# Antibody substitutions at the surface of a helix-turn-helix protein

The binder, an antibody Fv, covers a largely polar patch of helices and loops on a helix-turn-helix domain-containing protein from Nitrososphaerota. On this surface, two adjacent arginines lie about a helical turn from a glutamate, with a short glycine-containing loop nearby.

Target sequence: MGMLLPSEVESKALLPALRAVIVNLLVKKYELPQRRVAEALGITQPAVSNYLRMVRGKMRFLSENNVVQEVAEEIAKAIVEGEKEERIRGMLQAALVRLRRERVLCIAHKTLEPVLDVDSCHICD

Starting binder: VH: QVQLQESGAEVMKPGASVKISCKATGYDFAKSYMEWMKQRPGGGLEYIGEINPRRGKAYYNEKFKGKATFTADTSSNTAYMQLSSLTSEDSAVYYCARDKKGTSYWGQGTTLTVSS VL: DIELTQSPATLSVTPGDSVSLSCRASQSVNNQLHWYQQKSHEPPRLLIKYASTRMSGIPSRFSGSGSGTDFTLSINSVETEDFGMYFCGQTEYDPVTFGGGTKLEIK

Folding the sequences together gives this model.
């Protein structure tokens, strides 16, 4: 168990969880074929399958977070409506900023370092 | 109001290449995938693949990799499918099709005849 | 590839008869099964999506049912404009595949 920086928590837990929720919405709610989900997100089809498994696995309570669900829905809807890649990327970046401000990053941090007392820790603020 | 106009019928010799066009009107061409289908005499339908017109990214059914090549020109709202190394097995009607939520639009079809 | 087997190959009926067309998948395609109509010299037209959802403008005499591997298209009181070919197609697994079709013809 190492000490994780906020940027490491973001890349190892928060961003993957956000992507997993977006993939799940695109496949399950919007019924896109996985090949189109992969093309839209610039990832491989095996990665789409991996993200679908992640939303039901160890990242589940992070994925079920209301703010995560809200920003993921906005991004998924923009993808379905055919928005340009530049706009989708900007929405992802804005989503990560909001998720940090709303202390969702701290929840992700607890997932990676379970002994951390997130109520008294402000490293991710 | 959505219309997909394909290029005219083609008669080709074995070994040649052909390029079929599909001009779209009545919607934002760049925002929808364009699909391609093959229908041989006797009615069998096969999915060839699709292209994202804005990104130029194509997906091909494995059966048609090396046979079909998709391109799209967003300035003319036209999708293209090139078929290479033609054989008699390529004789068919070829459709472009565009999927939109709750609707499906097909071109009128392009008949390709490959004969020696 | 998912094989879709349609039966019967041909149905000969008189207008007013009710018919059922079968489509069986080689493995479960969940609800990702769609029905198309093709009249002579026309491109296919989507009738039913996701096994049972009728497309806008399709008469209520057309209905779809089933899930998994066994699907049925029903036409209550066939009309003269209904004669032609009917295909099922699946989008659950790549590549998209179609059945061989059922010809609905006048007796």
């Amino acid at each position: 168990m190492g000490m994780l920086l906020p940027s490491e928590v973001e890349s190892k837990a928060l961003l993957p969880a956000l992507r997993a929720v977006i993939v799940n919405l695109l496949v399950k709610k919007y019924e896109l074929p996985q090949r189109r989900v992969a093309e839209a997100l610039g990832i491989t089809q095996p990665a789409v399958s991996n993200y679908l498994r992640m939303v039901r696995g160890k990242m589940r309570f992070l994925s079920e977070n209301n703010v995560v669900q809200e920003v993921a829905e906005e991004i998924a809807k923009a993808i379905v409506e055919g928005e340009k890649e530049e706009r989708i990327r900007g929405m992802l970046q804005a989503a990560l900023v909001r998720l940090r401000r709303e202390r969702v990053l701290c929840i992700a941090h607890k997932t990676l370092e379970p002994v951390l007392d997130v109520d008294s820790c402000h490293i991710c603020d | 109001q959505v219309q997909l106009q394909e290029s005219g019928a083609e008669v080709m010799k074995p070994g040649a290449s052909v390029k079929i066009s599909c001009k779209a009107t009545g919607y934002d061409f760049a925002k929808s995938y364009m699909e391609w289908m093959k229908q041989r005499p006797g009615g069998g339908l096969e999915y060839i693949g699709e292209i994202n017109p804005r990104r130029g990214k194509a997906y091909y059914n494995e059966k048609f990799k090396g046979k079909a090549t998709f391109t799209a020109d967003t300035s003319s709202n036209t999708a293209y499918m090139q078929l290479s190394s033609l054989t008699s097995e390529d004789s068919a009607v070829y459709y472009c099709a565009r999927d939109k939520k709750g609707t499906s639009y097909w071109g009128q079809g392009t008949t390709l005849t490959v004969s020696s | 590839d998912i094989e879709l087997t349609q039966s019967p190959a041909t149905l000969s009926v008189t207008p007013g008869d009710s018919v059922s067309l079968s489509c069986r998948a080689s493995q479960s395609v969940n609800n990702q099964l769609h029905w198309y109509q093709q009249k002579s010299h026309e491109p296919p037209r989507l009738l039913i999506k996701y096994a049972s959802t009728r497309m806008s403008g399709i008469p209520s005499r057309f209905s779809g049912s089933g899930s998994g591997t066994d699907f049925t298209l029903s036409i209550n009181s066939v009309e003269t404009e209904d004669f032609g070919m009917y295909f099922c197609g699946q989008t659950e697994y790549d590549p998209v595949t179609f059945g061989g079709g059922t010809k609905l013809e006048i007796k």

Binding has not been measured, and every structure and outcome described here is a computed prediction. Binder residues are marked HC (heavy chain) or LC (light chain) and numbered sequentially along each chain; unmarked residues belong to the target. Each design is made from, and compared with, the best one so far, called the template.

In the starting complex, HC Glu35, HC Glu50 and LC Asp94 surround the target's Arg35 and Arg36 with negative charge. HC Tyr33, HC Asn52 and HC Arg55 make polar contacts with Glu39.

## 1. HC K101R

Per the model, binding after HC K101R moves downward relative to the starting template. HC Lys101, in CDR-H3, has no persistent contact with the target, and the arginine only grazes Tyr30 and Glu31. Elsewhere, HC Tyr33 gains packing against Glu39. These contacts do not explain the decline, and the template is unchanged.

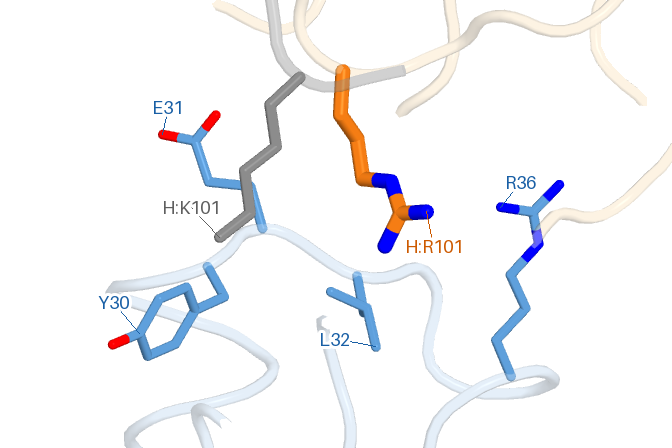
HC K101R near Tyr30 and Glu31, with the old binder overlaid on the new pose, the old side chain in gray, the new one in orange and target residues in blue. Throughout, dashed lines are the polar contacts of just the one model drawn; the discussion ignores those that don't recur across predictions.

## 2. HC R54K, HC K101R and LC D94N

Together, HC R54K, HC K101R and LC D94N increase the binder's predicted affinity. In CDR-H2, HC Lys54 keeps the arginine's hydrogen bond to the Gly82 backbone, loses that to Glu83, and rests against Gly82 and Lys84. In CDR-L3, LC Asn94 gives up the aspartate's salt bridge to Arg35 but stays against it, and its backbone bonds to Gln45. HC Glu35 now pairs with Arg35, which may compensate. HC Arg101 has no lasting contact.

No single substitution can take the credit, although HC K101R was unfavorable alone. All three enter the template.

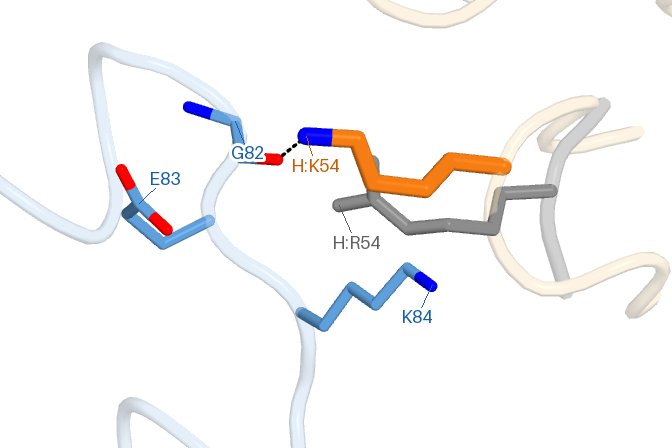
HC R54K beside Gly82, Glu83 and Lys84.

## 3. LC T91D

The LC T91D variant's predicted affinity is maintained. This CDR-L3 position hydrogen-bonds to Arg35 through its backbone, which aspartate does just as threonine did. Added packing against Pro33 brings no evident benefit, and the template keeps threonine.

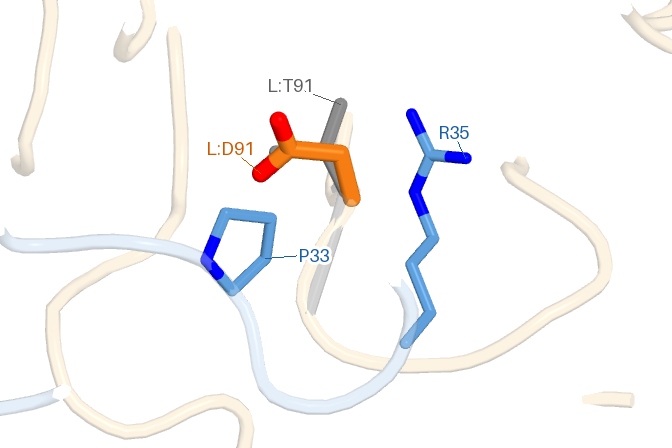
LC T91D with Pro33 and Arg35.

## 4. HC D99F, LC T91I and LC Y93F

With HC D99F, LC T91I and LC Y93F, modelled binding is about as strong as in the template. LC Ile91 preserves the backbone bond to Arg35, and LC Phe93 lies against Gln34 and Gln45 as the tyrosine did, suggesting that the hydroxyl is dispensable. In CDR-H3, HC Phe99 forfeits the aspartate's salt bridge to Arg36, and some CDR-H2 contacts also lapse. These losses are either minor or offset within the combination, which is not retained.

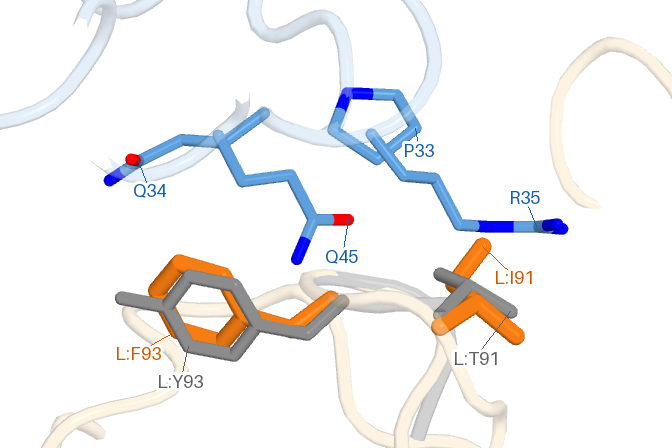
LC Y93F and LC T91I with Pro33, Gln34, Arg35 and Gln45.

## 5. HC Y33E

Relative to the template, HC Y33E is predicted to disfavor complex formation. The CDR-H1 tyrosine lies against Arg36 and Glu39 and hydrogen-bonds to the latter. Glutamate gains a salt bridge to Arg36, but both it and HC Glu50 now sit close to the negatively charged Glu39. Repulsion, along with loosened CDR-H2 contacts, plausibly outweighs the new bridge. The tyrosine stays.

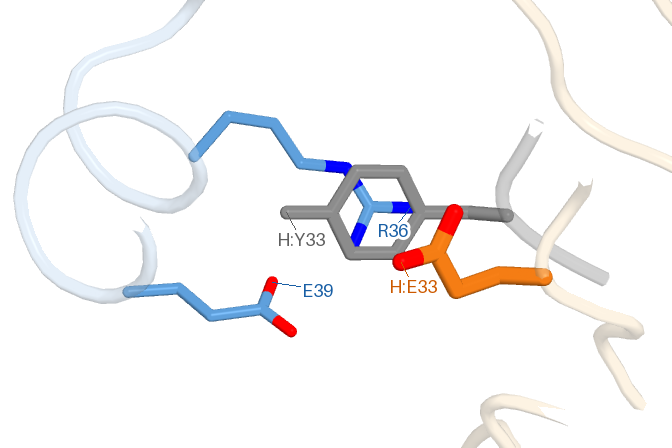
HC Y33E with Arg36 and Glu39.

## 6. HC A30T, HC K54R and LC N94D

The design carrying HC A30T, HC K54R and LC N94D is, by prediction, probably a far worse binder. HC position 30, in CDR-H1, is out of contact before and after. The other substitutions restore starting residues: HC Arg54 only skims Gly82 through Lys84, losing the lysine's hydrogen bond, while LC Asp94 regains the Arg35 salt bridge but loses the bond to Gln45. LC Gln32 also releases Glu31 and Pro33.

Together with design 1, this suggests that HC Lys54, LC Asn94 or both underlie the gain in design 2. The template stands.

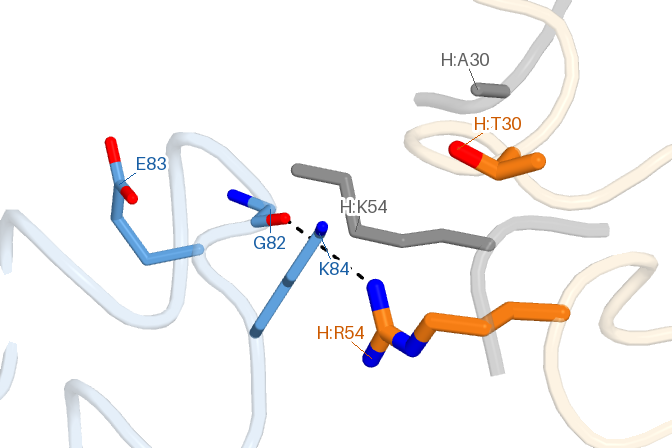
HC K54R and HC A30T with Gly82, Glu83 and Lys84.

## 7. HC E35Y, LC N30H and LC N94L

After HC E35Y, LC N30H and LC N94L, computed binding moves sharply downward. HC Glu35, in CDR-H1, forms salt bridges with Arg35 and Arg36, whereas tyrosine offers only a hydrogen bond to Arg36. LC His30 loses a marginal CDR-L1 contact with Gln34, and LC Leu94 stays against Arg35 without bonding to Gln45. HC Arg55 also detaches from Glu39. Poorer charge pairing with the target's arginines is a likely contributor, though it is not isolated here. None of the substitutions is kept.

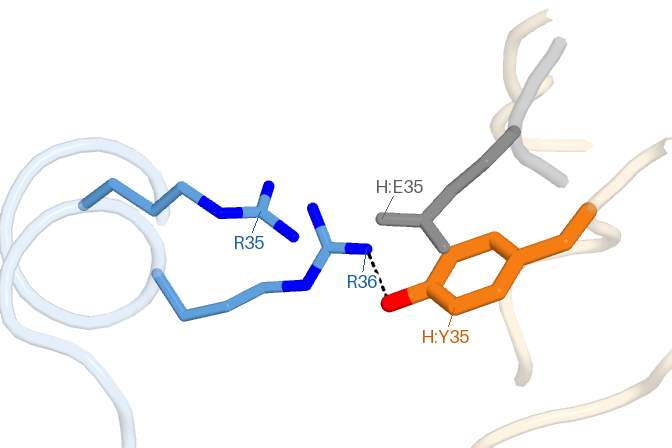
HC E35Y with Arg35 and Arg36.

## 8. LC N94L

On its own, LC N94L decreases the binder's predicted affinity. Leucine retains the asparagine's contact with Arg35 and backbone bond to Gln45, and adds packing against Gln45. Farther away, HC Asp99 gains a salt bridge to Arg35, while CDR-H2 loses packing against Lys84 and Glu85.

The local contacts offer no clear cause, though a hydrophobic side chain may suit these polar neighbors poorly. The decline is smaller than in design 7, implying that the other substitutions there add to the cost. Asparagine remains.

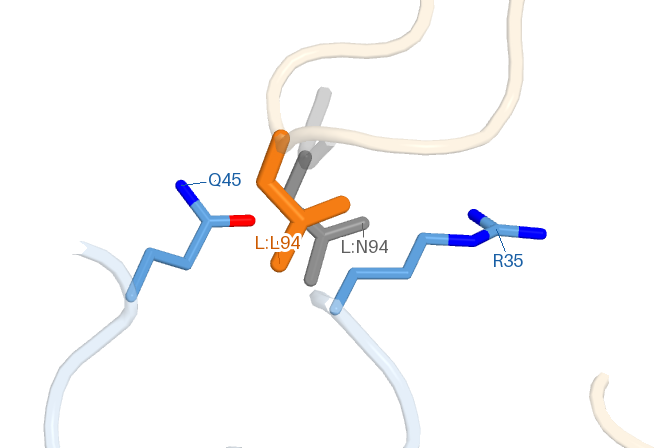
LC N94L with Arg35 and Gln45.

## 9. HC R55Y

The HC R55Y variant's computed affinity is essentially unchanged. In CDR-H2, the arginine forms salt bridges with Glu39 and Glu85. Tyrosine instead hydrogen-bonds to the backbone of Gly82 and Lys84 and leans on Lys84, while HC Glu35 loses its bridge to Arg36. The new loop contacts appear to balance the lost charge pairs, and the template keeps arginine.

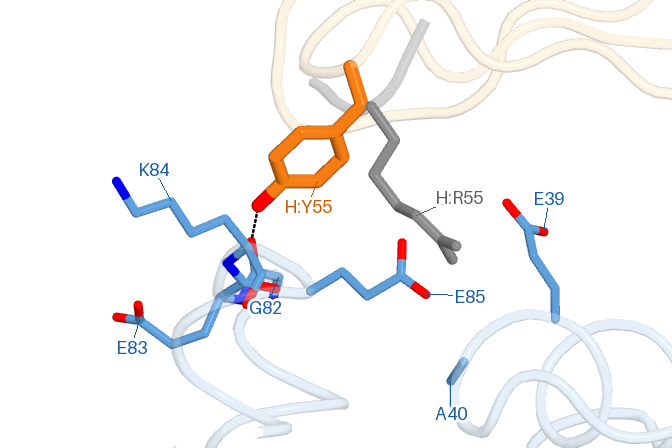
HC R55Y with Glu39 and the stretch from Gly82 to Glu85.

## 10. HC N52M

In the HC N52M variant, predicted binding is stronger than in the template. The CDR-H2 asparagine makes only slight contact with Glu39, whereas methionine settles against Gly82. Glycine leaves its backbone accessible, which may suit a long, flexible, nonpolar partner.

The neighbors shift as well. HC Lys54 trades its hydrogen bond to Gly82 for a salt bridge to Glu83, HC Arg55 bonds to the Ile79 backbone, and framework HC Tyr47 bonds to Arg35, while HC Tyr33 lets go of Glu39. Closer engagement of the loop plausibly accounts for the gain. This design becomes the template.

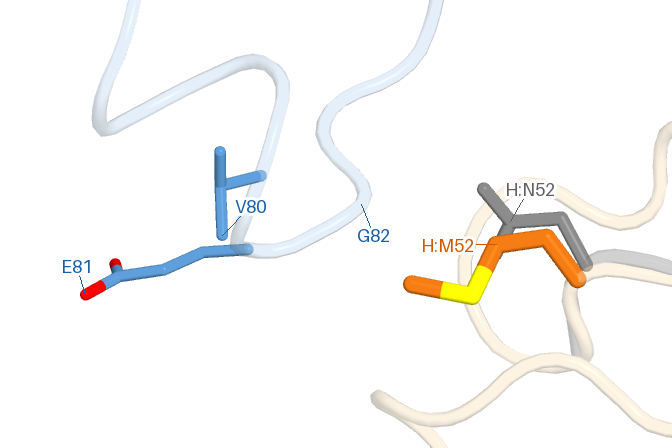
HC N52M with Val80, Glu81 and Gly82, the old binder overlaid on the new pose.

## 11. HC K100Y

In the model, HC K100Y seems to leave complex formation unaffected. Neither side chain at this CDR-H3 position holds a contact with the target, which probably explains why exchanging a charge for a ring matters little. The substitution is not adopted.

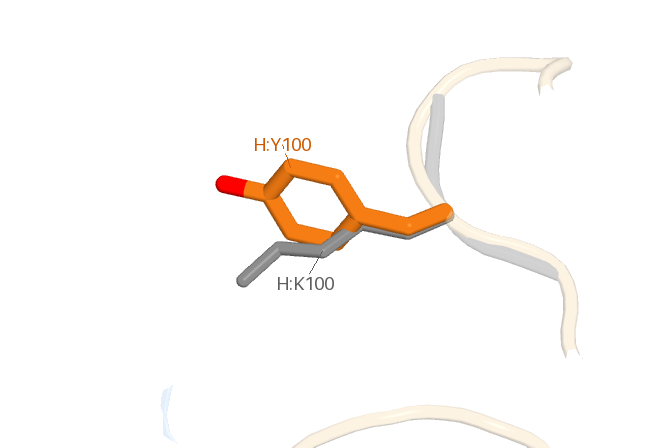
HC K100Y, with no target residue near enough to draw.

## 12. LC V29I

LC V29I is probably a neutral change for predicted binding. Isoleucine slightly enlarges a CDR-L1 side chain that does not engage the target in either form. The template keeps valine.

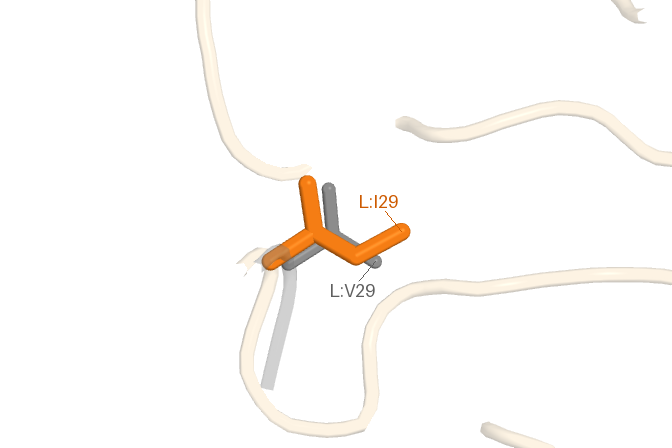
LC V29I, with no target residue within drawing range.

## 13. HC E50P, LC Y93G and LC N94S

With HC E50P, LC Y93G and LC N94S, modelled binding falls far below that of the template. In CDR-H2, HC Pro50 touches Arg36 but cannot replace the glutamate's salt bridges to Arg35 and Arg36. LC Gly93 lacks the ring that covered Gln34 and Gln45, and LC Ser94 keeps the backbone bond to Gln45 but no longer rests on Arg35. Charge pairing and packing are lost together, so their shares cannot be separated. The template is retained.

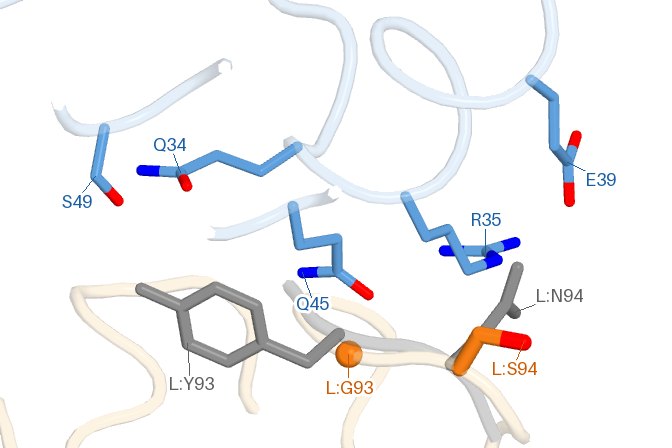
LC Y93G and LC N94S with Gln34, Arg35 and Gln45.

## 14. HC K54R, LC T91P and LC E92S

Combining HC K54R, LC T91P and LC E92S does not appreciably alter predicted affinity. HC Arg54 keeps the lysine's contacts with Gly82 and Glu83 and adds a hydrogen bond to the Glu81 backbone, so arginine can engage the loop in this setting. LC Pro91 preserves the backbone bond to Arg35. LC Ser92 also holds Arg35 through its backbone but loses the glutamate's contacts with Gln34. Gains and losses may cancel, and nothing is carried forward.

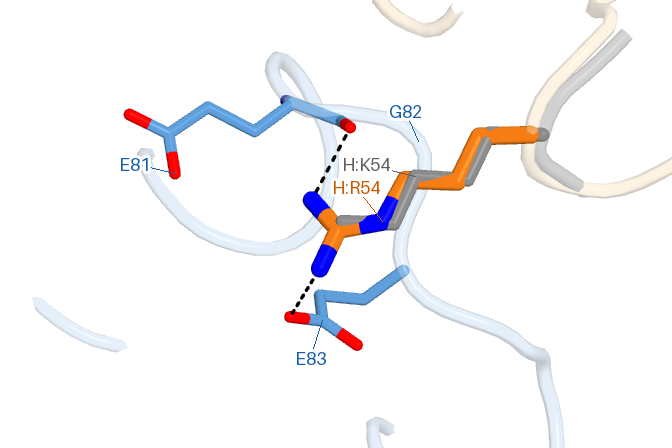
HC K54R with Glu81, Gly82 and Glu83.

## 15. HC E50L, HC Y59V and LC Y93R

For the variant with HC E50L, HC Y59V and LC Y93R, expected affinity is greatly decreased. In the template, HC Glu50 pairs with Arg35 and Arg36, HC Tyr59 in CDR-H2 lies against Glu39, and LC Tyr93 covers Gln34 and Gln45. The model cannot place this variant reliably, so its new contacts are unknown. Design 13 also replaces HC Glu50 and LC Tyr93, which points to one or both as important. The template is unchanged.

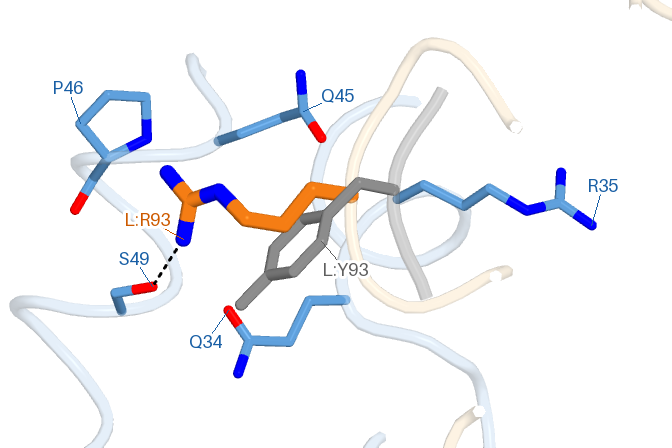
LC Y93R with Gln34, Arg35 and Gln45.

## 16. HC Y33T, LC Q32R and LC V96A

With HC Y33T, LC Q32R and LC V96A, computed binding is weaker than in the template. HC Thr33 still meets Arg36, though without an aromatic face, and LC Ala96 in CDR-L3 scarcely reaches Arg35, where valine made firm contact. In CDR-L1, LC Arg32 exchanges packing against Pro33 for hydrogen bonds to the backbone of Val27 and Leu32. Reduced cover around the target's arginines may outweigh the added polar contacts, and the substitutions are not kept.

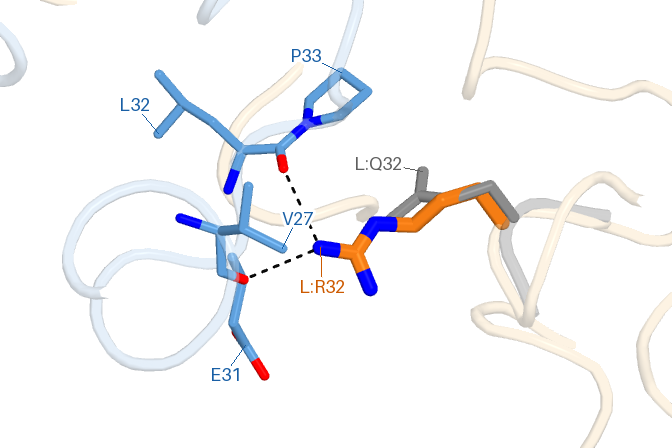
LC Q32R with Val27, Glu31, Leu32 and Pro33.

## The final design

Design 10 is the best overall and is predicted to bind far better than the starting antibody. It carries HC N52M, HC R54K, HC K101R and LC D94N. In its confidently modelled interface, HC Arg101 reaches Lys29, Tyr30 and Glu31, although no design establishes a benefit from that residue alone.

Final binder: VH: QVQLQESGAEVMKPGASVKISCKATGYDFAKSYMEWMKQRPGGGLEYIGEIMPKRGKAYYNEKFKGKATFTADTSSNTAYMQLSSLTSEDSAVYYCARDKRGTSYWGQGTTLTVSS VL: DIELTQSPATLSVTPGDSVSLSCRASQSVNNQLHWYQQKSHEPPRLLIKYASTRMSGIPSRFSGSGSGTDFTLSINSVETEDFGMYFCGQTEYNPVTFGGGTKLEIK

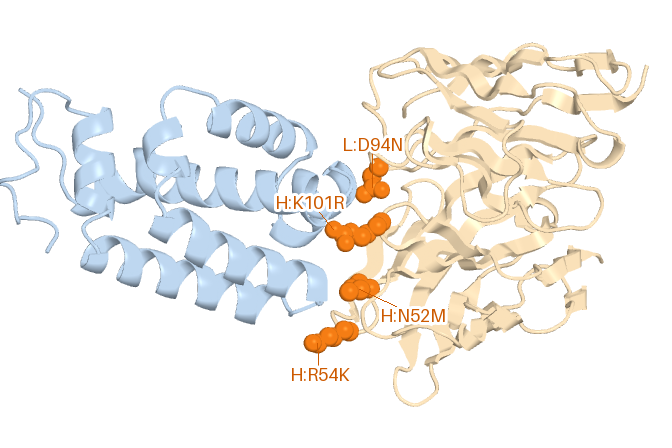
The final complex, with the target in pale blue, the binder in pale orange and side chains that differ from the start as orange spheres.

## What the target wants from a binder

The predictions favor acidic side chains at HC positions 35 and 50 to pair with Arg35 and Arg36, with HC Tyr33 and LC Val96 packed around them. In CDR-L3, they favor an aromatic ring at LC position 93 against Gln34 and Gln45, and asparagine over leucine at LC position 94. Much of this rests on combined substitutions. The clearest individual gain is methionine at HC position 52 against Gly82, with a basic residue at HC position 54 meeting Glu83.

There appears to be latitude at LC position 91, which bonds through its backbone, at HC position 55, where tyrosine can stand in for arginine, and at the noncontacting HC position 100 and LC position 29. The predictions disfavor an acid at HC position 33, beside Glu39, and combinations that remove HC Glu35 or HC Glu50 or shrink the side chains around the target's arginines.